# Redesigning a nanobody against a GNAT acetyltransferase

The target is an acetyltransferase (GNAT) family protein from Lachnospiraceae.

Target sequence: MRVVLKPVERDDITDKVMARFEQPQTTYYFITNGDEEVGVIRIVDKKDGSRKRISPIWVMSEYRNKGYARQAILEAERVYGANDWCLETILQEKGNLHLYESLGYHQTGRIDKINDRMDIVYYEKD

Starting nanobody, numbered sequentially along the chain: QVQLQESGGGLVQAGGSLRLSCTVSGRTDNTIEMGWFRQAAGKGREFVAAMDVATGRKYHTDSVKGRFTISKDSAKNTMYLQMNSLKPEDTAVYYCAHLSVERIRGRLKLIINWGQGTQVTVSS

Here is the predicted structure of the unmutated complex.
Amino acid sequence: MRVVLKPVERDDITDKVMARFEQPQTTYYFITNGDEEVGVIRIVDKKDGSRKRISPIWVMSEYRNKGYARQAILEAERVYGANDWCLETILQEKGNLHLYESLGYHQTGRIDKINDRMDIVYYEKD
Amino acid sequence: QVQLQESGGGLVQAGGSLRLSCTVSGRTDNTIEMGWFRQAAGKGREFVAAMDVATGRKYHTDSVKGRFTISKDSAKNTMYLQMNSLKPEDTAVYYCAHLSVERIRGRLKLIINWGQGTQVTVSS
């Protein structure tokens, strides 16, 4: 498995107005393994002293639980630097918590209660 | 194969409030973001607000921060835009937007789907 992040380009988008989903300092990438495109990761890097952000990371259902999300995050860290990251995830998704903690992320202690089945937890990596 | 149905637009006086709704039908397991755009007469379509579907993180353009709030009711497959402290400058057709990922002829594409739009008119 050799995961590479390939920037999403205009020809990969069905509508030219897509640029308005592109927030300032935001880049969408396809997660690739060889000739296979297996998911999408969005990275925000404001370059203003604030943490870099992964929001979101999404893997095609047929490629889930094969380590692609893990490798995509590692590749993002190689490209952007390994320090000063943040992200959020759903507390009830235990596999995601294990993934981020195994990559050196720690919970900040902030939890946003959405309903009885969904809490948003916040992670940082220094 | 995703359909978006908007409602809640109308005429309101400056300082007033409206809540727009966008109901999503069809396939939703490949959705990565949803949002609201607006288009004033004679202008291009501009970003208003969006939400990352997987985490609920919200984004608002600077001119609406503190006044507009995007939200979602997952049980109803409905996204909302609560618009408070409305100004004449907010007058526009508001479009619900849906961003998904699909494989087309072996390649991933980002697909944007749009609602038909709902008119919001803010009078002085």
């Amino acid at each position: 498995m050799r995961v590479v992040l390939k920037p999403v380009e205009r020809d990969d988008i069905t509508d030219k107005v897509m640029a308005r989903f592109e927030q300032p300092q935001t880049t969408y990438y396809f997660i690739t393994n060889g000739d296979e495109e297996v998911g999408v990761i969005r990275i925000v890097d404001k370059k203003d002293g604030s943490r870099k952000r992964i929001s979101p990371i999404w893997v095609m259902s047929e490629y889930r639980n094969k380590g692609y999300a893990r490798q995509a995050i590692l590749e993002a860290e190689r490209v952007y630097g390994a320090n000063d990251w943040c992200l959020e995830t759903i507390l009830q998704e235990k596999g995601n918590l294990h993934l981020y903690e195994s990559l050196g992320y720690h919970q900040t202690g902030r939890i946003d209660k959405i309903n009885d089945r969904m809490d948003i937890v916040y992670y940082e990596k220094d | 194969q995703v359909q978006l149905q908007e409602s809640g637009g109308g005429l309101v006086q400056a300082g007033g409030s409206l809540r727009l709704s966008c109901t999503v039908s069809g396939r939703t397991d490949n959705t990565i973001e949803m949002g609201w755009f607006r288009q004033a007469a004679g202008k291009g379509r501009e970003f208003v607000a969006a939400m990352d579907v997987a985490t609920g993180r919200k984004y608002h353009t600077d001119s609406v921060k503190g006044r507009f709030t995007i939200s979602k009711d997952s049980a109803k497959n409905t996204m909302y835009l609560q618009m408070n402290s409305l100004k004449p400058e907010d007058t526009a057709v508001y479009y619900c937007a849906h961003l998904s990922v699909e494989r087309i002829r072996g390649r991933l594409k980002l697909i944007i789907n749009w609602g038909q739009g709902t008119q919001v008119t803010v009078s002085s």

Every structure and binding effect described here is a computed prediction, not a measurement.

## CDR2 and the target's strands

What does R57→L do in the binder's CDR2?

Result: Predicted binding is weaker, so the starting design remains the incumbent, the best so far. Leucine still rests against target R53 and E88 but cannot make arginine's salt bridge to E88. That loss seems to outweigh relief from the like charge of R53.

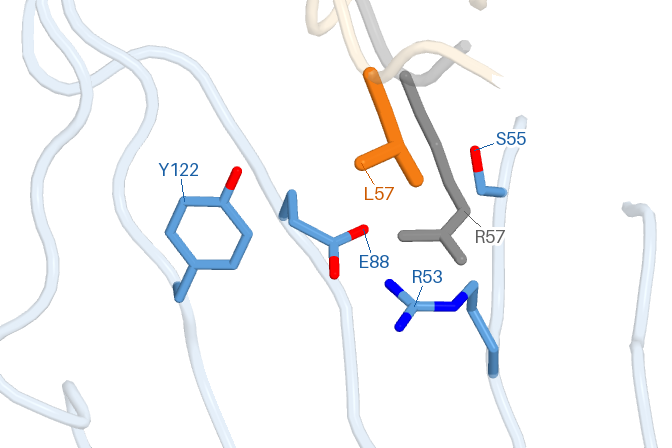
R57→L beside target R53, S55 and E88, with the old side chain gray, the new one orange and target residues blue. These views use one predicted model apiece and draw its polar contacts as dashes; some don't hold up in repeat predictions, and the text doesn't count them.

How does R57→Y + Y59→R fare?

Result: The pair is predicted to bind better and becomes the incumbent. Binder Y57 lies against target R53, S55 and E88, shedding both the salt bridge and the repulsion. Binder R59 gives up tyrosine's hydrogen bonds to target R42 and S55 and reaches Q23, while sitting near the positive R42. Neither replacement can take the credit alone.

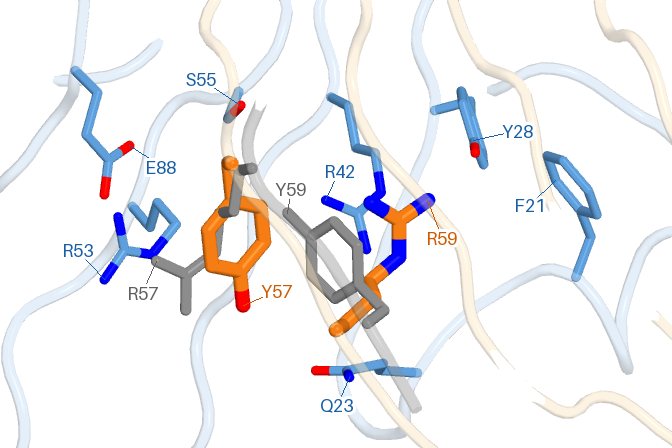
R57→Y + Y59→R among target Q23, R42, R53, S55 and E88.

## CDR3 around target F30 and E37

What happens with L110→Q?

Result: Predicted binding is about the same, and leucine stays. Glutamine keeps the contacts with target V8 and Y28, along with the main-chain hydrogen bonds to D12 and T14. Those bonds need no particular side chain, which may explain the tolerance.

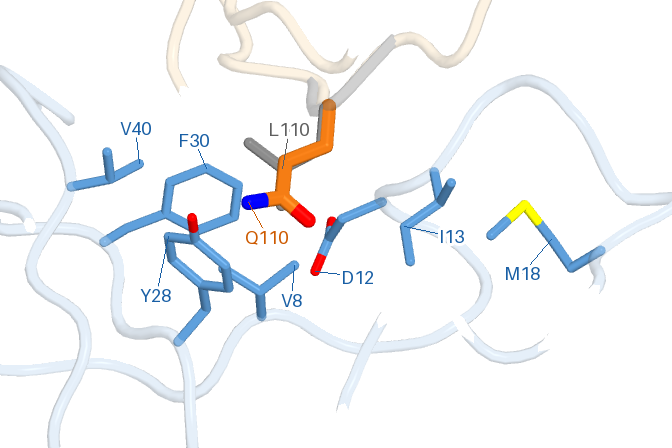
L110→Q with target V8, D12 and Y28.

What about L108→W?

Result: This candidate is predicted to bind far worse. Leucine fits against target F30, E37, G39 and M60, its backbone hydrogen-bonded to E37. Tryptophan loses that bond and the G39 contact, and binder R103 also lets go of E37. The large ring probably keeps the loop from lying close to the strand.

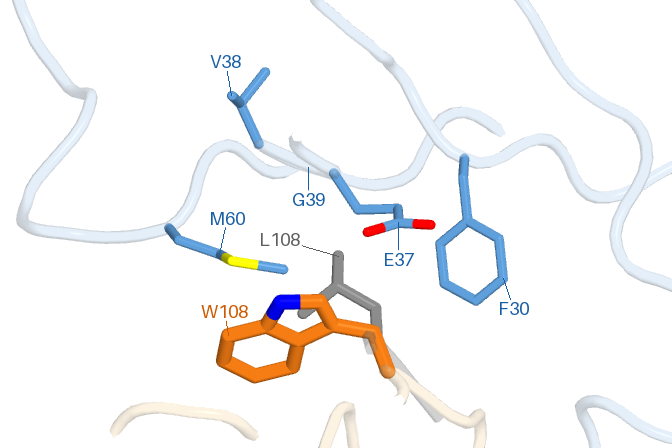
L108→W beside target F30, E37, G39 and M60.

How does the target receive L108→Y + L110→Y?

Result: Predicted binding is far weaker. The leucines had covered target F30, M60, V8 and Y28, but the tyrosine version cannot be placed reliably, so its contacts offer no explanation. Excess bulk at binder position 108 would fit the tryptophan result.

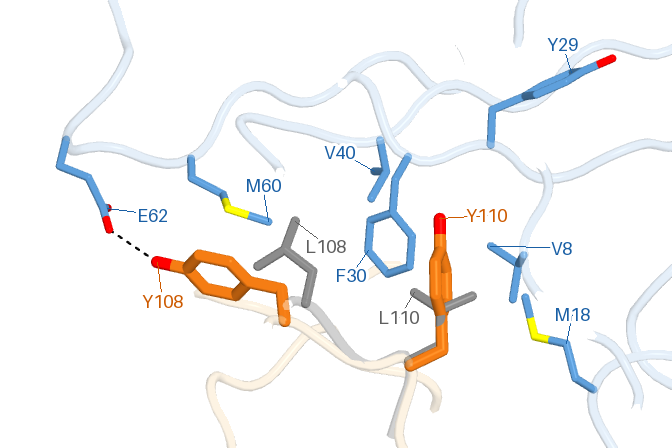
L108→Y + L110→Y with target V8, F30, V40 and M60.

What follows from G106→N + R107→V?

Result: The pair is predicted to diminish binding sharply. Binder position 106 only grazes target E37 either way, while valine removes the salt bridge from binder R107 to E37. That lost pairing is a plausible cause, though the loop may also need glycine's flexibility.

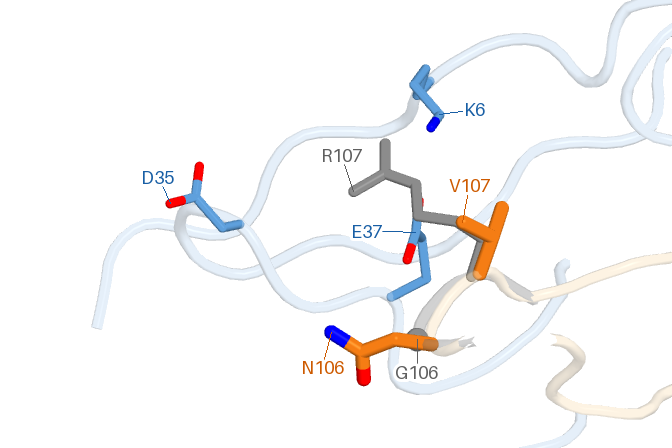
G106→N + R107→V near target K6, D35 and E37.

## CDR2 and the other loops

What is the effect of G35→S + Y57→N?

Result: Predicted binding is much weaker. Binder position 35 stays at the fringe of target F21. Asparagine at 57 retains target E88 but loses R53 and S55, and the salt bridge from binder E33 to target R42 disappears. A shorter reach at 57 may be responsible, but serine could contribute.

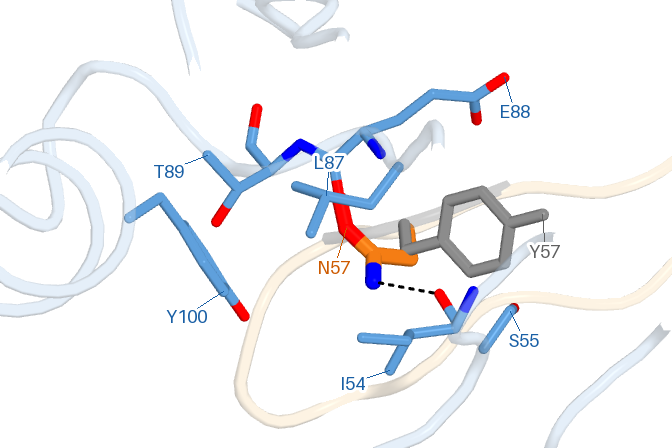
Y57→N near target S55, E88 and T89, with the old binder overlaid on the new pose.

How does A54→M + V101→E + L108→Q turn out?

Result: It is predicted to bind far worse, and no dependable bound arrangement emerges. Binder A54 had hardly met target I90, whereas V101 lay against target V40 and W58, and L108 against target F30 and M60. Polar groups probably suit those greasy surfaces poorly, though the effects cannot be separated.

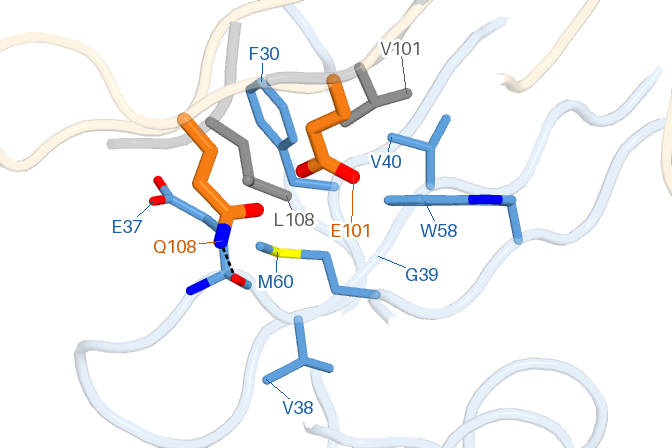
V101→E + L108→Q with target F30, V40, W58 and M60.

What does G56→D change?

Result: Predicted binding is essentially unchanged, so glycine stays. It has no consistent target partner, and aspartate merely brushes target I114 and I120. Binder T55 loses its hydrogen bond to target S55 at no evident cost.

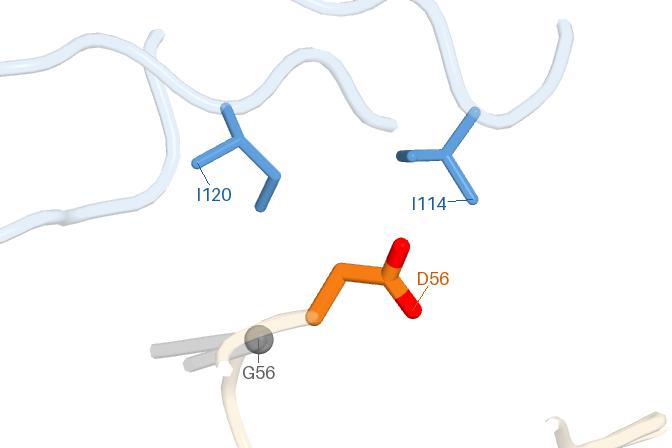
G56→D near target I114 and I120.

How does D52→E + Y57→F compare?

Result: Predicted binding is weaker. The longer acid at 52 still hydrogen-bonds to target S55 but loses aspartate's salt bridge to R42. Phenylalanine, lacking tyrosine's hydroxyl, keeps target R53 and E88 but no longer meets S55. Either conservative replacement could upset this polar cluster.

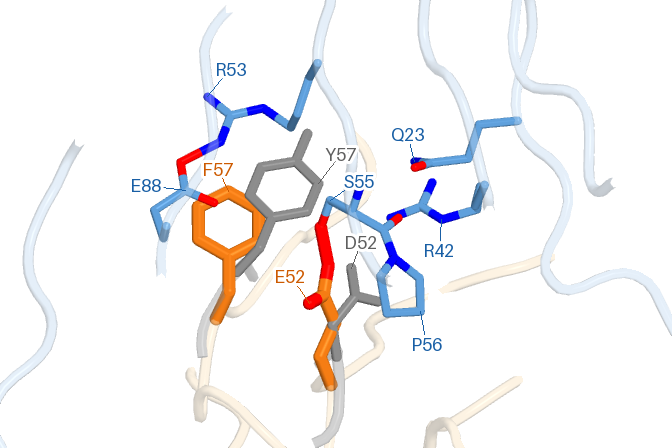
D52→E + Y57→F among target R42, R53, S55 and E88.

What comes of Y57→F + K109→R + L110→I?

Result: The combination is predicted to bind worse. Binder F57 again loses target S55, and R109 lacks lysine's hydrogen bond to the target's D11 backbone. Isoleucine keeps the main-chain bonds but trades target Y28 for F30. Any of these changes could contribute.

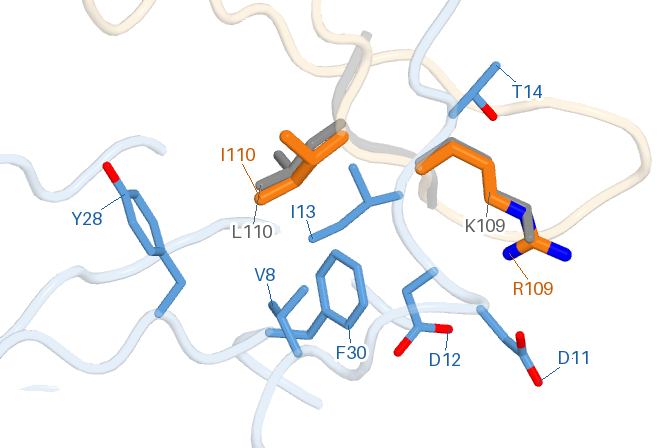
K109→R + L110→I beside target D11, D12, Y28 and F30.

What happens with D52→N?

Result: This replacement is predicted to boost binding and joins Y57 and R59 in the incumbent. Asparagine gives up the salt bridge to target R42, keeps the hydrogen bond to S55 and adds one to E88. Unlike aspartate, an amide can donate hydrogen bonds and carries no charge, which probably suits a spot beside the acidic E88.

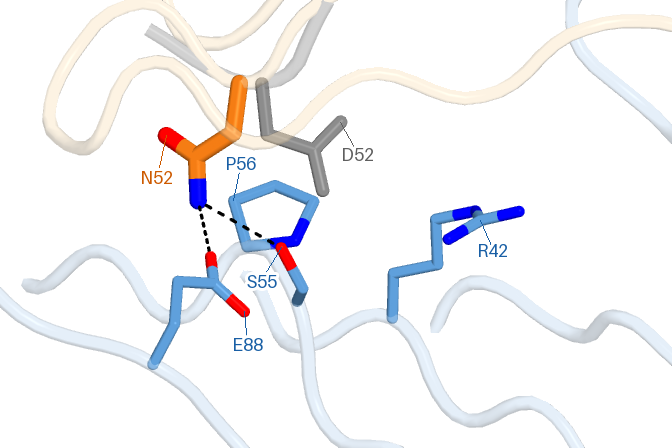
D52→N with target R42, S55, P56 and E88.

How does N52→Y + K109→L + L110→K fare?

Result: Predicted binding is far weaker. Tyrosine keeps target P56 but forfeits the hydrogen bonds to S55 and E88, and leucine cannot bond to the target's D11 backbone. Binder K110 gains a salt bridge with target E22 while losing F30 and V40. The new charge pair apparently cannot repay the combined losses.

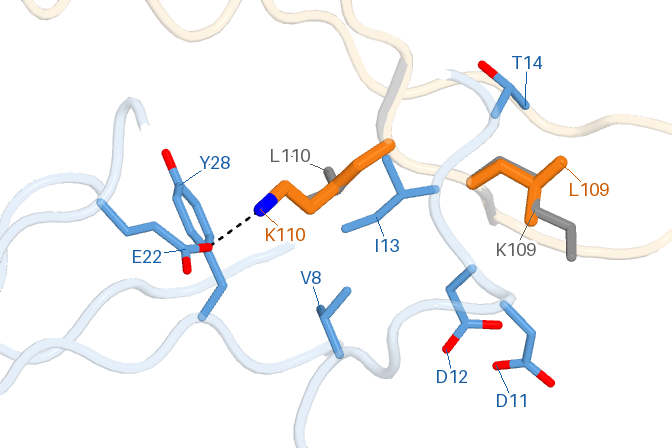
K109→L + L110→K near target D11, D12, E22 and Y28.

## Around target W58 and M60

What does I32→L do in CDR1?

Result: Predicted binding holds about level, and isoleucine stays. Both isomers touch target W58, with leucine exchanging P56 for V40. This looks like an even trade of nonpolar contacts.

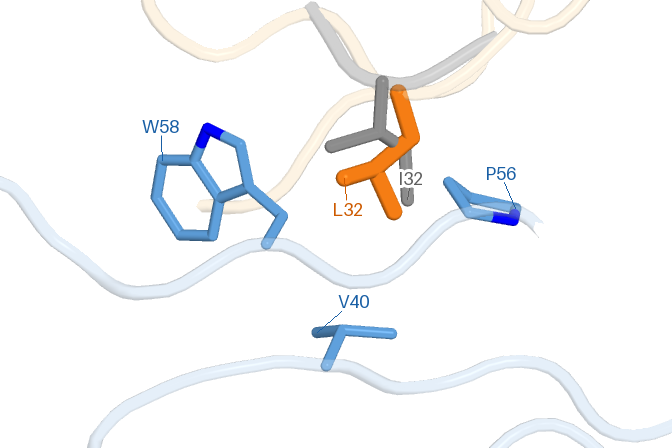
I32→L beside target V40, P56 and W58.

What about Y57→F + L108→K?

Result: The pair is predicted to diminish binding. In the incumbent, binder Y57 hydrogen-bonds to target R53, a bond phenylalanine loses. Lysine finds a salt bridge with target E36 and a hydrogen bond with Y63, but leaves F30 and G39. These polar partners may be poor substitutes for leucine's fit, although the missing hydroxyl could also explain the drop.

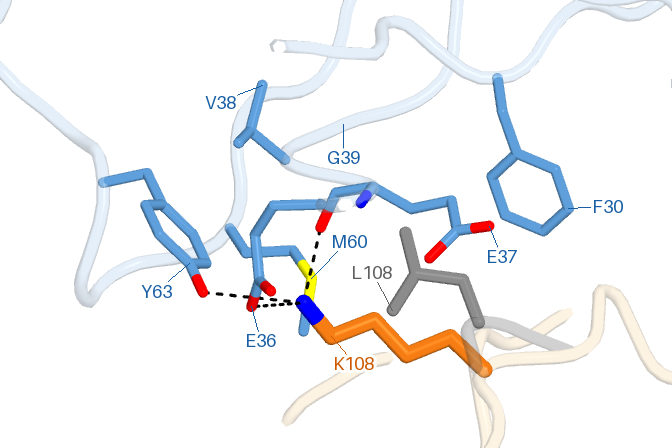
L108→K among target F30, E36, G39 and Y63.

What is the effect of R103→Y?

Result: The candidate is predicted to bind about equally well, so arginine remains. Both residues hydrogen-bond to the target's E37 backbone and lean on M60, suggesting that positive charge is dispensable here.

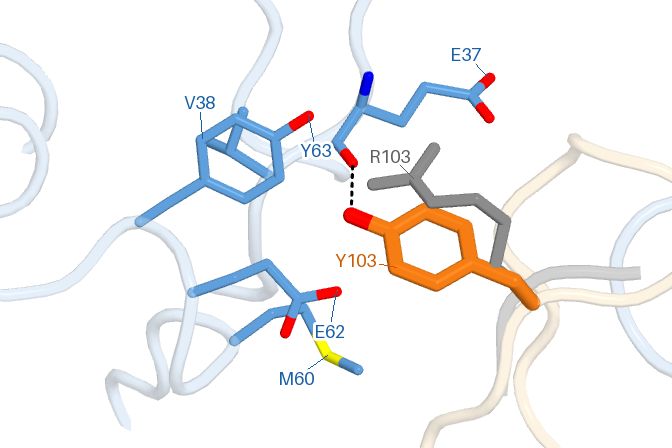
R103→Y with target E37, M60 and Y63.

## Around target I114 and D15

How does V53→A + G56→Q + I112→T turn out?

Result: Predicted binding is stronger, and all three replacements are kept. Binder position 53 has no lasting target contact either way. Glutamine reaches target I114, while the smaller threonine keeps target D15 but loses I13 and F21. Binder E33 also regains its salt bridge with target R42. The added contacts may explain the gain, but no replacement is tested alone.

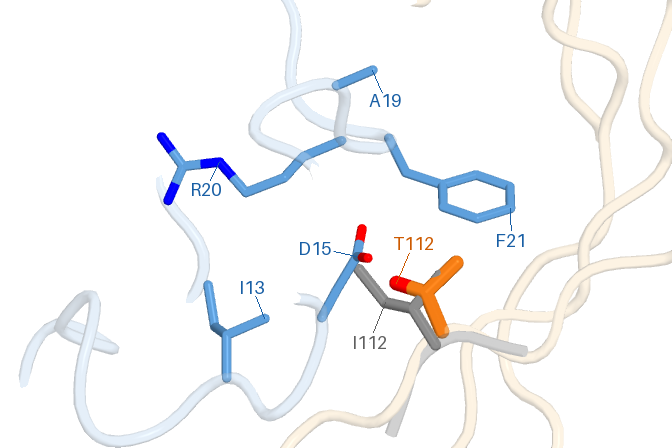
I112→T beside target I13, D15 and F21.

## The whole interface

The best design carries D52→N + V53→A + G56→Q + R57→Y + Y59→R + I112→T. It is predicted to bind far better than the start, with a confidently modelled interface.

Its sequence: QVQLQESGGGLVQAGGSLRLSCTVSGRTDNTIEMGWFRQAAGKGREFVAAMNAATQYKRHTDSVKGRFTISKDSAKNTMYLQMNSLKPEDTAVYYCAHLSVERIRGRLKLITNWGQGTQVTVSS

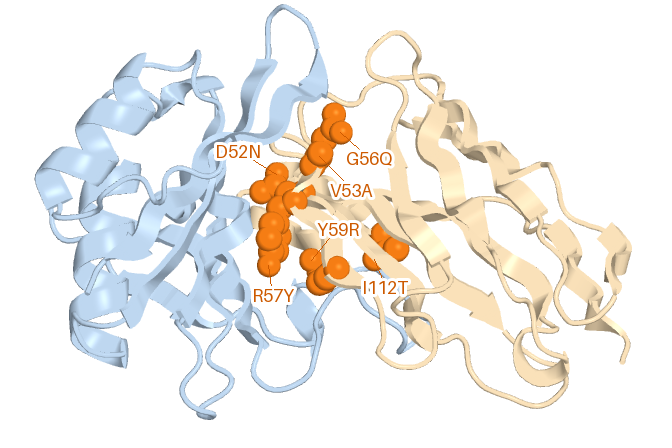
The final complex, with the target pale blue, the binder pale orange and side chains that differ from the start as orange spheres.

In CDR2, the predictions favor neutral hydrogen-bonding side chains facing target R53, S55 and E88. Asparagine at binder position 52 has the cleanest support. Tyrosine at 57 arrives together with arginine at 59, and every candidate that removes it fares worse, though always with other replacements present.

In CDR3, they favor leucine at 108 against target F30, G39 and M60. Combined replacements also suggest keeping binder V101 on target V40 and W58, binder R107 paired with target E37, and binder K109 bonded to the target's D11 backbone. Binder position 110 holds target D12 and T14 through its main chain and accepts glutamine, while positions 32 and 103 tolerate replacements that preserve similar contacts.

The predictions argue most directly against a bulky ring at binder position 108. Less certainly, they disfavor polar side chains at 101 and 108, larger ones at 52, and loss of the tyrosine hydroxyl at 57 or the positive charge at 107.